# Side-chain replacements in an antibody Fv against phosphoribosyl-ATP pyrophosphatase

The target was phosphoribosyl-ATP pyrophosphatase from Hydrogenovibrio crunogenus, an enzyme of histidine biosynthesis. The site was mostly helical, with a hydrophobic patch, a short polar loop and a broad acidic surface.

Target sequence: MSNDILLQLDKILDARKTESPETSYVASLYEKGLDKILKKVGEEATETVMAAKDAEYTQNNDNLVYEVADLWFHTLILLSHQGLSSTDITNELQKRFGLSGHEEKANRSKNDA

Starting Fv: VH: QVQLVQSGAEVKKPGSSVKVSCKASGGSINDFAISWVRQAPGQGLEWMGWIILLLDVTNYAQKFQGRVIITADESSNTAYMELNSLKSEDTAVYYCAKVYTENPDSVLRGTHNALDIWGQGTMVTVSS VL: DIVLTQTPLSLPVSLGDQASISCRSSQSIPPRSKVGLIHWYLQKPGQSPKLLIYKISNRFSGVPDRFSGSGSGTDFTLKISRVEAEDLGVYFCSQNGYGGVTTFGAGTKLELK

In silico complex, binder last:
């Protein structure tokens, strides 16, 4: 998956903050708040576990990939709700390996604090 | 209530290209994926590819990779399928169809659903 | 690549008969899967296909309750409890694979004896 898809999702998820909860699933999650978003993250983590176990005997990982992607999707909603994005996560991973993040990102993090 | 209306029938020579349009009404093309399916005379259905305009993402059937280009234009609410290097075997009815979504954001979670609304079809005849 | 095998290819019936159409997938679907599910369409002569059943067993809006879908693993069935004249035509099953790749069965023609 290219970084472009995560960046595109970040932009769309942020734009959904101003959409109607009646016509947008993402907007409905923002309206319902953090506890609902966290519940969805936990549900998708559980679905991921079950999909991995199912794949052991079906020899088919398509559903596992779907559930992991859906887990990522809901964690992206969580991040967006908290004023963060996928770039905060990739920067954290880069830091763990000594690959410093871009200066623009560091400045944004300081401004949020 | 979404409707898909396609461009009219076309007669083409081998080696040329065709571009079929699919105009949506009753909903925004950004809220769903558009899939393209063709049907040769007396034969079954053959999936060609889909587009999610909101994400600017396409996926093509391997058989058509390199010959098909699927695009969409938000301002006209229209999807397009262009098939290049036409052969007589490409004679078929070409359909656009909407991937079923429970709400507009369902398109952000993928294209793993049925095709609920179909265009009327566009007959493309390739003959010398 | 997924292969869908429909049987029978032709199904002659009398009006009022029960009809049953089989779709067998080359790929096993786990019980809780959200992907790789089977859908059913009817195409009447000169018309576009119309959705009947999505995700194995859900009737699409406006579809009469004489239509039902079922199945699991590799074996899926569309049943019509009492065939009416408007039900005649060609039935296709379909399945979504990885990346939303769509496969169709070859079709089953439901026709009068």
């Amino acid at each position: 998956m290219s970084n472009d898809i995560l960046l595109q999702l970040d932009k769309i998820l942020d734009a959904r903050k101003t959409e109607s909860p009646e016509t947008s699933y993402v907007a409905s999650l923002y309206e319902k708040g953090l506890d609902k978003i966290l519940k969805k993250v936990g549900e998708e983590a559980t679905e991921t576990v079950m999909a991995a176990k199912d794949a052991e005997y079906t020899q088919n990982n398509d559903n596992l990939v779907y559930e992991v992607a859906d887990l990522w999707f809901h964690t992206l909603i969580l991040l967006s709700h908290q004023g963060l994005s996928s770039t905060d996560i990739t920067n954290e991973l880069q830091k763990r390996f000594g690959l410093s993040g871009h200066e623009e990102k560091a400045n944004r993090s300081k401004n949020d604090a | 209530q979404v409707q898909l209306v396609q461009s009219g029938a076309e007669v083409k020579k081998p080696g040329s290209s065709v571009k079929v349009s699919c105009k949506a009404s009753g909903g925004s093309i950004n809220d769903f994926a558009i899939s393209w399916v063709r049907q040769a005379p007396g034969q079954g259905l053959e999936w060609m590819g889909w587009i999610i305009l909101l994400l600017d993402v396409t996926n093509y059937a391997q058989k058509f990779q390199g010959r098909v280009i699927i695009t969409a234009d938000e301002s006209s609410n229209t999807a397009y399928m262009e098939l290049n290097s036409l052969k007589s075997e490409d004679t078929a009815v070409y359909y656009c169809a909407k991937v079923y979504t429970e709400n507009p954001d369902s398109v952000l979670r993928g294209t793993h659903n049925a095709l609920d609304i179909w265009g009327q079809g566009t007959m493309v005849t390739v003959s010398s | 690549d997924i292969v869908l095998t429909q049987t029978p290819l032709s199904l002659p019936v009398s009006l009022g008969d029960q009809a049953s159409i089989s779709c067998r997938s080359s790929q096993s679907i786990p019980p809780r899967s959200k992907v790789g599910l089977i859908h059913w369409y009817l195409q009447k002569p000169g018309q576009s296909p119309k959705l009947l059943i999505y995700k194995i067993s859900n009737r699409f809006s406006g579809v009469p309750d004489r239509f039902s879908g079922s199945g699991s693993g590799t074996d899926f069935t569309l049943k019509i409890s009492r065939v009416e004249a408007e039900d005649l035509g060609v039935y296709f099953c379909s399945q979504n694979g990885y990346g939303g790749v769509t496969t169709f069965g070859a079709g089953t023609k439901l026709e009068l004896k």

All structures and outcomes here were computed, so each verdict reflects a prediction and no affinity was measured. Residues are numbered sequentially along each chain, without an antibody numbering scheme.

In the starting model, VH Leu54, Leu55 and Leu108 gathered around target Ile12, VH Asp105 paired with target Arg16, and VH Arg109 with target Asp70. VL Arg32 and Lys34 formed salt bridges to the acidic surface. Each candidate was compared with the parent sequence, the best design up to that point.

## 1. VH Asp56→Asn

With VH Asp56→Asn, the Fv was predicted to bind on par with the parent sequence. This CDR-H2 aspartate had only grazed target Gln8, and the neutral asparagine found no lasting partner. Elsewhere, VL Gln27 lost contact with target Asn60 and VL Ser33 lost its hydrogen bond to target Asn63, apparently at little cost. The replacement was not kept.

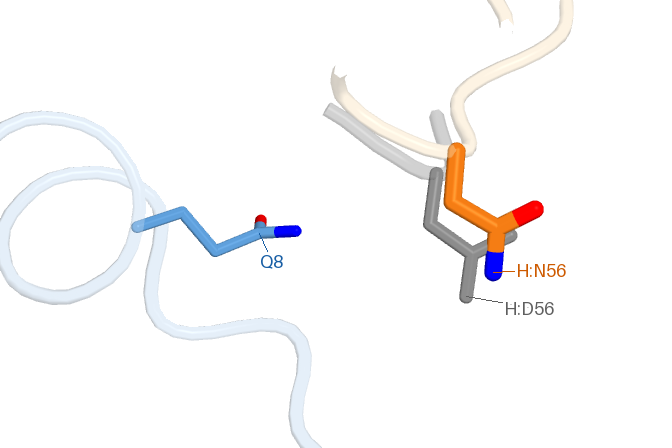
VH Asp56→Asn near target Gln8, with the old side chain in gray, the new one in orange and the target in blue. Each close-up shows one of several predicted models, with close polar atoms joined by dashes; the discussion ignores those that don't recur across predictions.

## 2. VH Val57→Thr

VH Val57→Thr appeared beneficial to predicted binding and was carried forward. Threonine kept the branched shape of this CDR-H2 residue while introducing a hydroxyl, and both side chains merely brushed target Ile5.

VL Tyr98 gained a backbone hydrogen bond to target Asp62. Meanwhile, VH Leu55 lost its backbone hydrogen bond to target Gln8 and its packing against Ile12, and VL Gln27 no longer rested against target Asn60. These contacts did not clearly explain the gain.

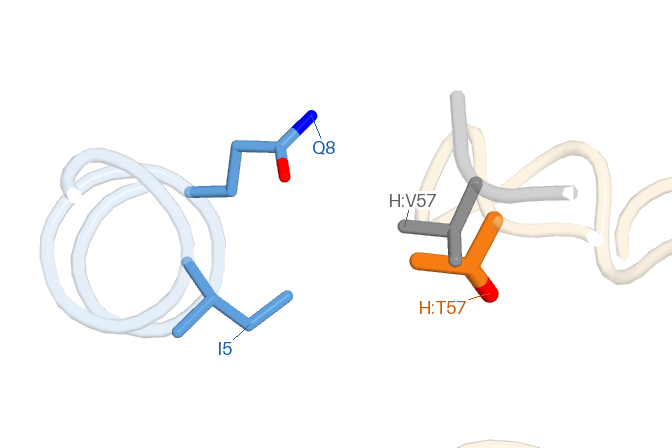
VH Val57→Thr beside target Ile5 and Gln8.

## 3. VH Leu55→Ile/Asp105→Arg

Placed in the parent sequence, VH Leu55→Ile/Asp105→Arg seemed strongly unfavorable to modelled binding and was dropped. The Fv could not be placed reliably, leaving only the old contacts to interpret.

VH Leu55 had leaned on target Ile5. VH Asp105, in CDR-H3, had formed a salt bridge with target Arg16 and hydrogen bonds to Ser24 and the backbone of Tyr25 and Val26. Arginine would bring a positive charge to a site suited to a carboxylate, a plausible cause, although the two replacements were not separated.

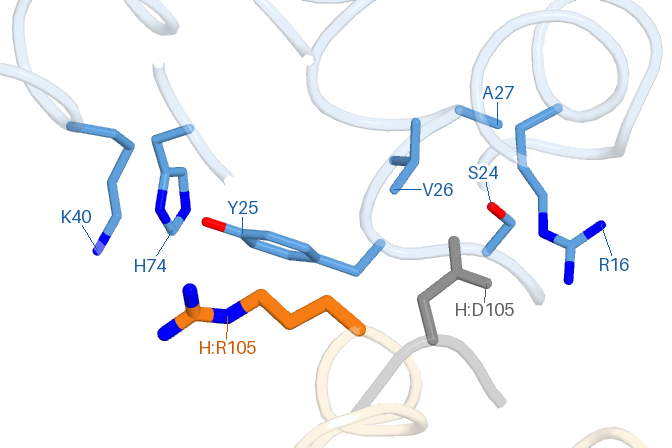
VH Asp105→Arg laid onto the earlier pose, among target residues including Arg16, Ser24, Tyr25 and Val26.

## 4. VH Asn103→Asp/VL Val35→Ile

VH Asn103→Asp/VL Val35→Ile was predicted to make a much poorer binder, so the parent sequence stayed. VH Asn103 had lightly touched target Tyr25, whereas aspartate held no steady contact. In CDR-L1, isoleucine kept the valine's contacts with target Asp62 and Tyr66 but lost Asn63.

VH Arg109 also moved away from target Lys40 and lost a salt bridge to Glu44, and VL Gln27 lost a hydrogen bond to target Asn60. The added charge may have disturbed CDR-H3, but this pair alone could not establish that.

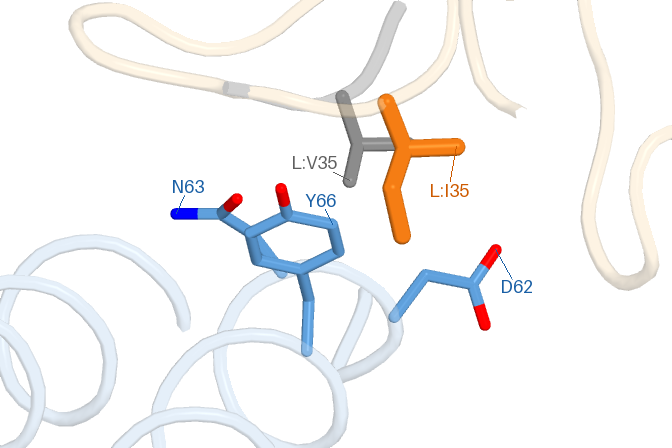
VL Val35→Ile with target Asp62, Asn63 and Tyr66.

## 5. VH Ile34→Val/Pro104→Ile

VH Ile34→Val/Pro104→Ile appeared to benefit computed binding, and both replacements joined the parent sequence. VH position 34, in CDR-H1, made no lasting target contact in either form. In CDR-H3, proline had rested on target Thr23, while isoleucine lay against Arg16, Glu19 and Ser24 and made a main-chain hydrogen bond with the Thr23 backbone.

Replacing proline frees a backbone NH, and that, with the wider packing, could explain the gain, though neither replacement was tested alone. VL Tyr98 lost its backbone hydrogen bond to target Asp62.

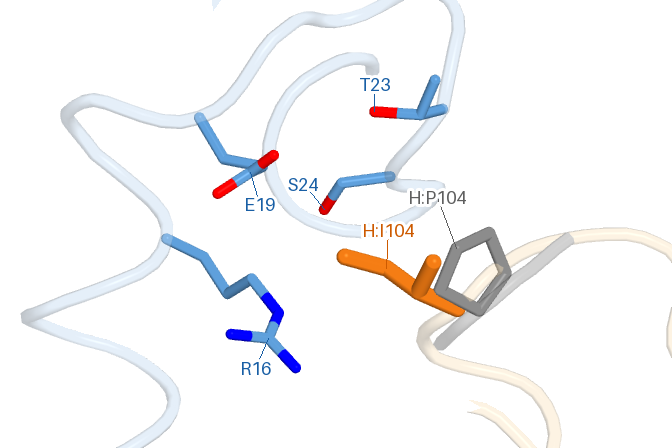
VH Pro104→Ile with target Arg16, Glu19, Thr23 and Ser24.

## 6. VH Leu55→Ala/Asp105→Ser

In the parent sequence, VH Leu55→Ala/Asp105→Ser seemed highly unfavorable to predicted binding and was discarded. No trustworthy arrangement of the complex emerged. VH Leu55 had by then only skimmed target Gln8 and Ile12, whereas VH Asp105 had still held its polar network. Serine can hydrogen-bond but cannot form a salt bridge with target Arg16, so the missing carboxylate was the likelier cause.

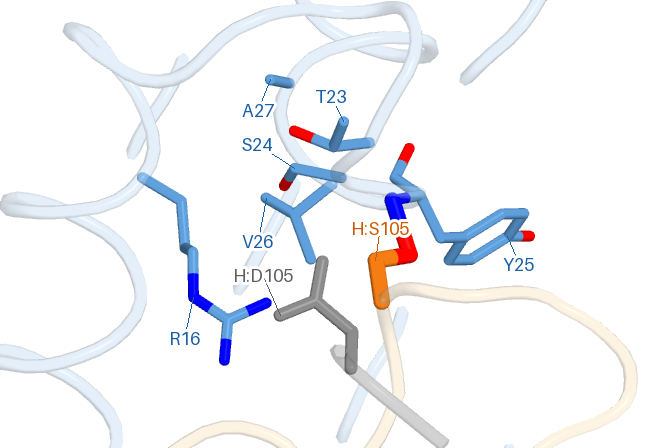
VH Asp105→Ser with target Arg16 and the stretch from Thr23 to Ala27.

## 7. VH Leu55→Ala/Leu108→Trp

Carrying VH Leu55→Ala/Leu108→Trp, the Fv was expected to bind far more poorly than the parent sequence, and neither replacement was kept. The alanine stayed peripheral, near target Ile5 and Gln8. In CDR-H3, tryptophan retained the leucine's contacts with target Ile12 and Phe73 and added Ile5 and Leu9. Hydrogen bonds also appeared between VH Asn103 and the target Tyr25 backbone, and between VL Tyr98 and target Asp62.

These richer contacts did not account for the result. The indole may have been too bulky, or VH Leu55 may have mattered more than its contacts suggested.

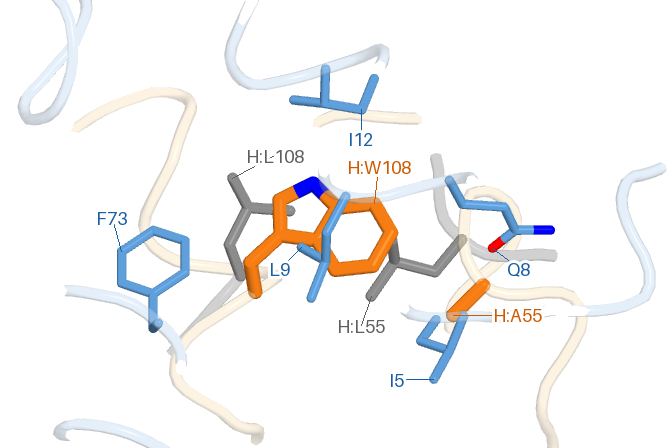
VH Leu55→Ala/Leu108→Trp with target Ile5, Gln8, Leu9, Ile12 and Phe73.

## 8. VL Val35→Ile

On its own, VL Val35→Ile appeared inconsequential for modelled binding and was not adopted. Both side chains sat against target Asp62, Asn63 and Tyr66, and VH His112 gained contact with that tyrosine. The extra carbon seemed tolerated, which pointed to VH Asn103→Asp as the liability in candidate 4, although the parent sequence had since changed.

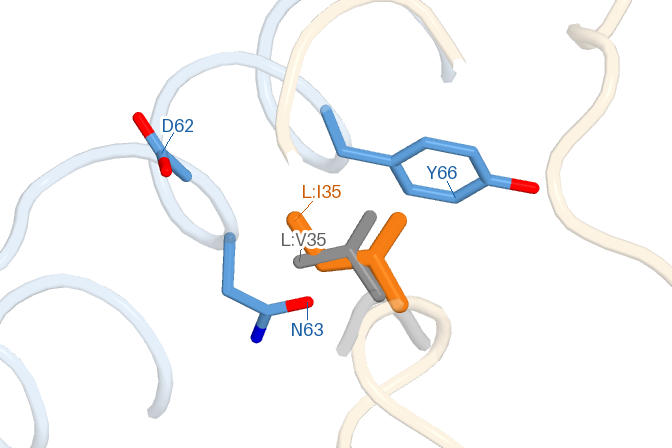
VL Val35→Ile beside target Asp62, Asn63 and Tyr66.

## 9. VL Phe60→Tyr

Introduced into the parent sequence, VL Phe60→Tyr seemed to make little difference to predicted binding. Neither ring at this CDR-L2 position engaged the target, so the added hydroxyl presumably had nothing to offer the interface. Phenylalanine was retained.

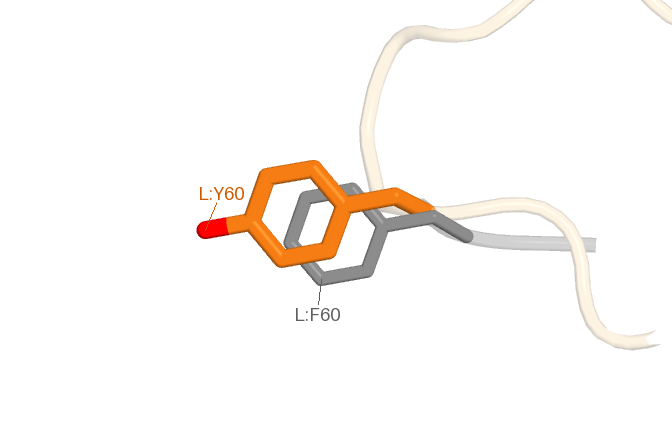
VL Phe60→Tyr, with no target residue close enough to be drawn.

## 10. VL Lys34→Trp

VL Lys34→Trp gave a much poorer predicted binder and was rejected. This CDR-L1 lysine had formed salt bridges with target Glu47 and Glu67. Tryptophan preserved the backbone hydrogen bond to target Asn63 and the contact with Tyr66, but could not pair with the glutamates, which probably explained the drop.

Nearby, VL Pro30 lost contact with target Asp54, and VL Val35 with target Asn63. Separating VH Arg109 from the like charge of target Lys40 evidently did not compensate.

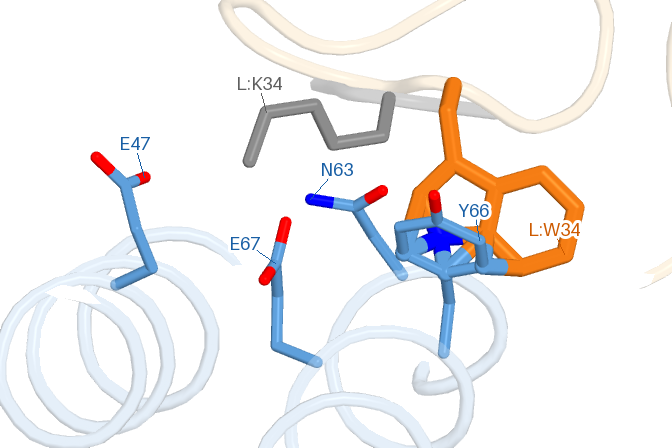
VL Lys34→Trp with target Glu47, Asn63, Tyr66 and Glu67.

## 11. VL Arg32→Ile/Lys34→Arg

VL Arg32→Ile/Lys34→Arg appeared severely detrimental to computed binding and was set aside. VL Arg32 had lain against target Met50 and paired with Asp54, while isoleucine touched Tyr66 instead. The new VL Arg34 bridged target Glu44 and Asp70, abandoning the lysine's partners.

VL Pro30 also came away from target Asp54 and Thr58, while VH Leu108 gained target Leu9 and VH His112 gained target Tyr66. This suggested a shifted binding mode in which the new salt bridges were poor substitutes, though neither replacement could be blamed alone.

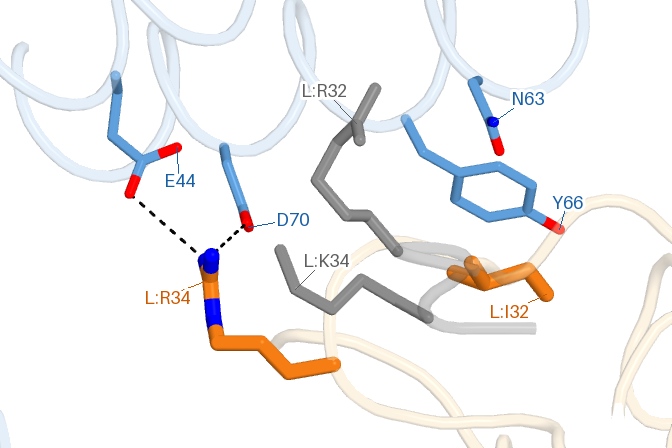
VL Arg32→Ile/Lys34→Arg with target Glu44, Asn63, Tyr66 and Asp70, the old binder laid onto the new pose.

## 12. VH Ala114→Pro/VL Pro30→Leu

Added to the parent sequence, VH Ala114→Pro/VL Pro30→Leu seemed favorable to predicted binding, and both replacements were kept. The CDR-L1 leucine held the old contacts with target Asp54 and Thr58 and reached Tyr57, a good partner for an aliphatic side chain. VH position 114 stayed clear of the target, though proline might have stiffened CDR-H3.

VH His112 also settled against target Tyr66. At target Asn63, VL Val35 gained a backbone hydrogen bond while VL Ser33 traded its hydrogen bond for packing. Either replacement, or both, could have brought the gain.

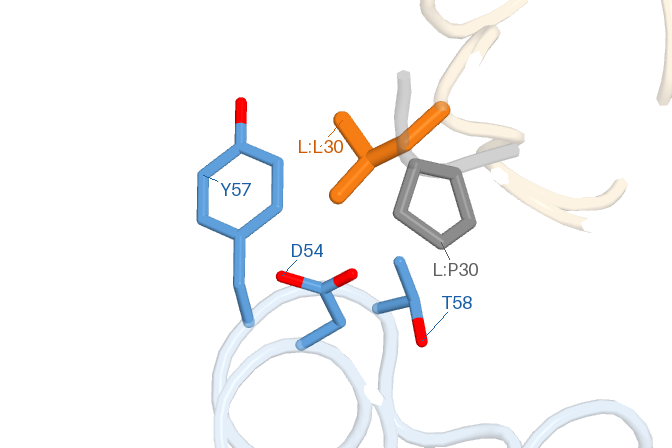
VL Pro30→Leu with target Asp54, Tyr57 and Thr58.

## 13. VH Asp105→Pro/VL Arg32→Thr

With VH Asp105→Pro/VL Arg32→Thr, the Fv was predicted to be a far poorer binder, and the parent sequence stood. Its position on the target was too uncertain to read new contacts. Proline could not reproduce the aspartate's network around target Arg16 and Ser24, and threonine lacked the charge to pair with target Asp54. The pair probably removed an anchor from each chain.

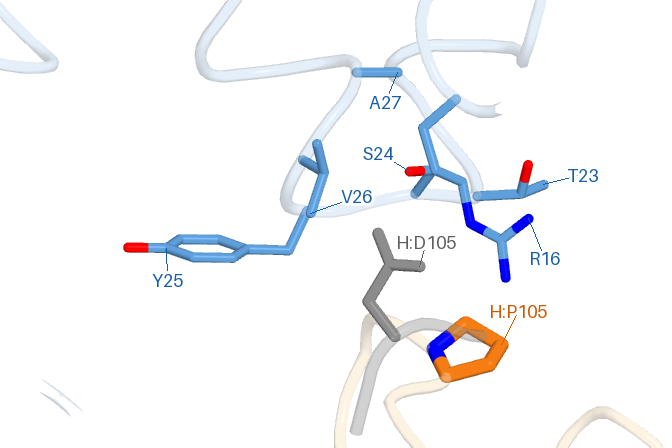
VH Asp105→Pro laid onto the earlier pose, with target Arg16 and Thr23 through Ala27.

## 14. VH Asn103→Gly/VL Ser33→Ala

VH Asn103→Gly/VL Ser33→Ala appeared strongly detrimental to modelled binding and was not retained. The asparagine had rested against target Tyr25, whereas glycine only grazed Thr23. Alanine kept just a trace of the serine's contact with target Asn63. These modest losses hardly explained so large a drop, though glycine may also have loosened CDR-H3.

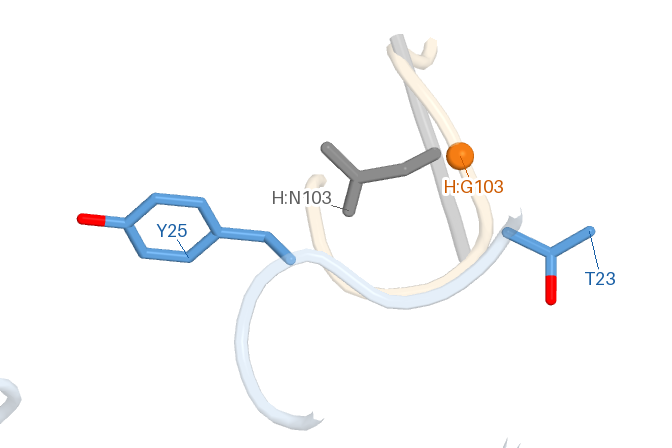
VH Asn103→Gly with target Thr23 and Tyr25.

## The final design and what the target wants

Candidate 12 was the best overall, carrying VH Ile34→Val/Val57→Thr/Pro104→Ile/Ala114→Pro and VL Pro30→Leu. It was predicted to bind far better than the starting Fv, through a confidently modelled interface.

Final Fv: VH: QVQLVQSGAEVKKPGSSVKVSCKASGGSINDFAVSWVRQAPGQGLEWMGWIILLLDTTNYAQKFQGRVIITADESSNTAYMELNSLKSEDTAVYYCAKVYTENIDSVLRGTHNPLDIWGQGTMVTVSS VL: DIVLTQTPLSLPVSLGDQASISCRSSQSILPRSKVGLIHWYLQKPGQSPKLLIYKISNRFSGVPDRFSGSGSGTDFTLKISRVEAEDLGVYFCSQNGYGGVTTFGAGTKLELK

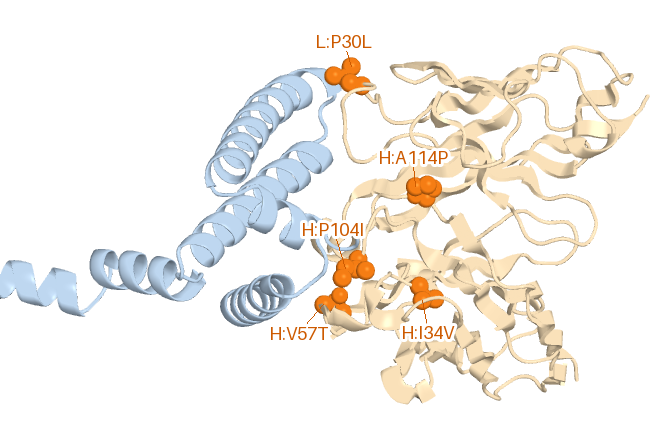
The final complex, with the target in pale blue, the Fv in pale orange and side chains that differ from the start as orange spheres.

The predictions favored an interface carried by CDR-H3 and CDR-L1. In VH, they favored aspartate at 105 for target Arg16 and the Ser24 to Val26 segment, isoleucine at 104 along the target loop, asparagine at 103 beside target Tyr25, and leucine at 108 on target Ile12 and Phe73. VH Leu54 on target Ile12 and VH Arg109 opposite target Asp70 also made contact but were never varied.

In VL, the clearest preference was for lysine at 34, between target Glu47 and Glu67. The favored design also had arginine at 32 for target Asp54, leucine at 30 reaching target Tyr57, and serine at 33 against target Asn63, while valine or isoleucine served at 35.

Most of these preferences were inferred from paired replacements. With that caution, the predictions argued against removing the charged anchors, placing tryptophan at VH 108 or VL 34, and putting aspartate or glycine at VH 103.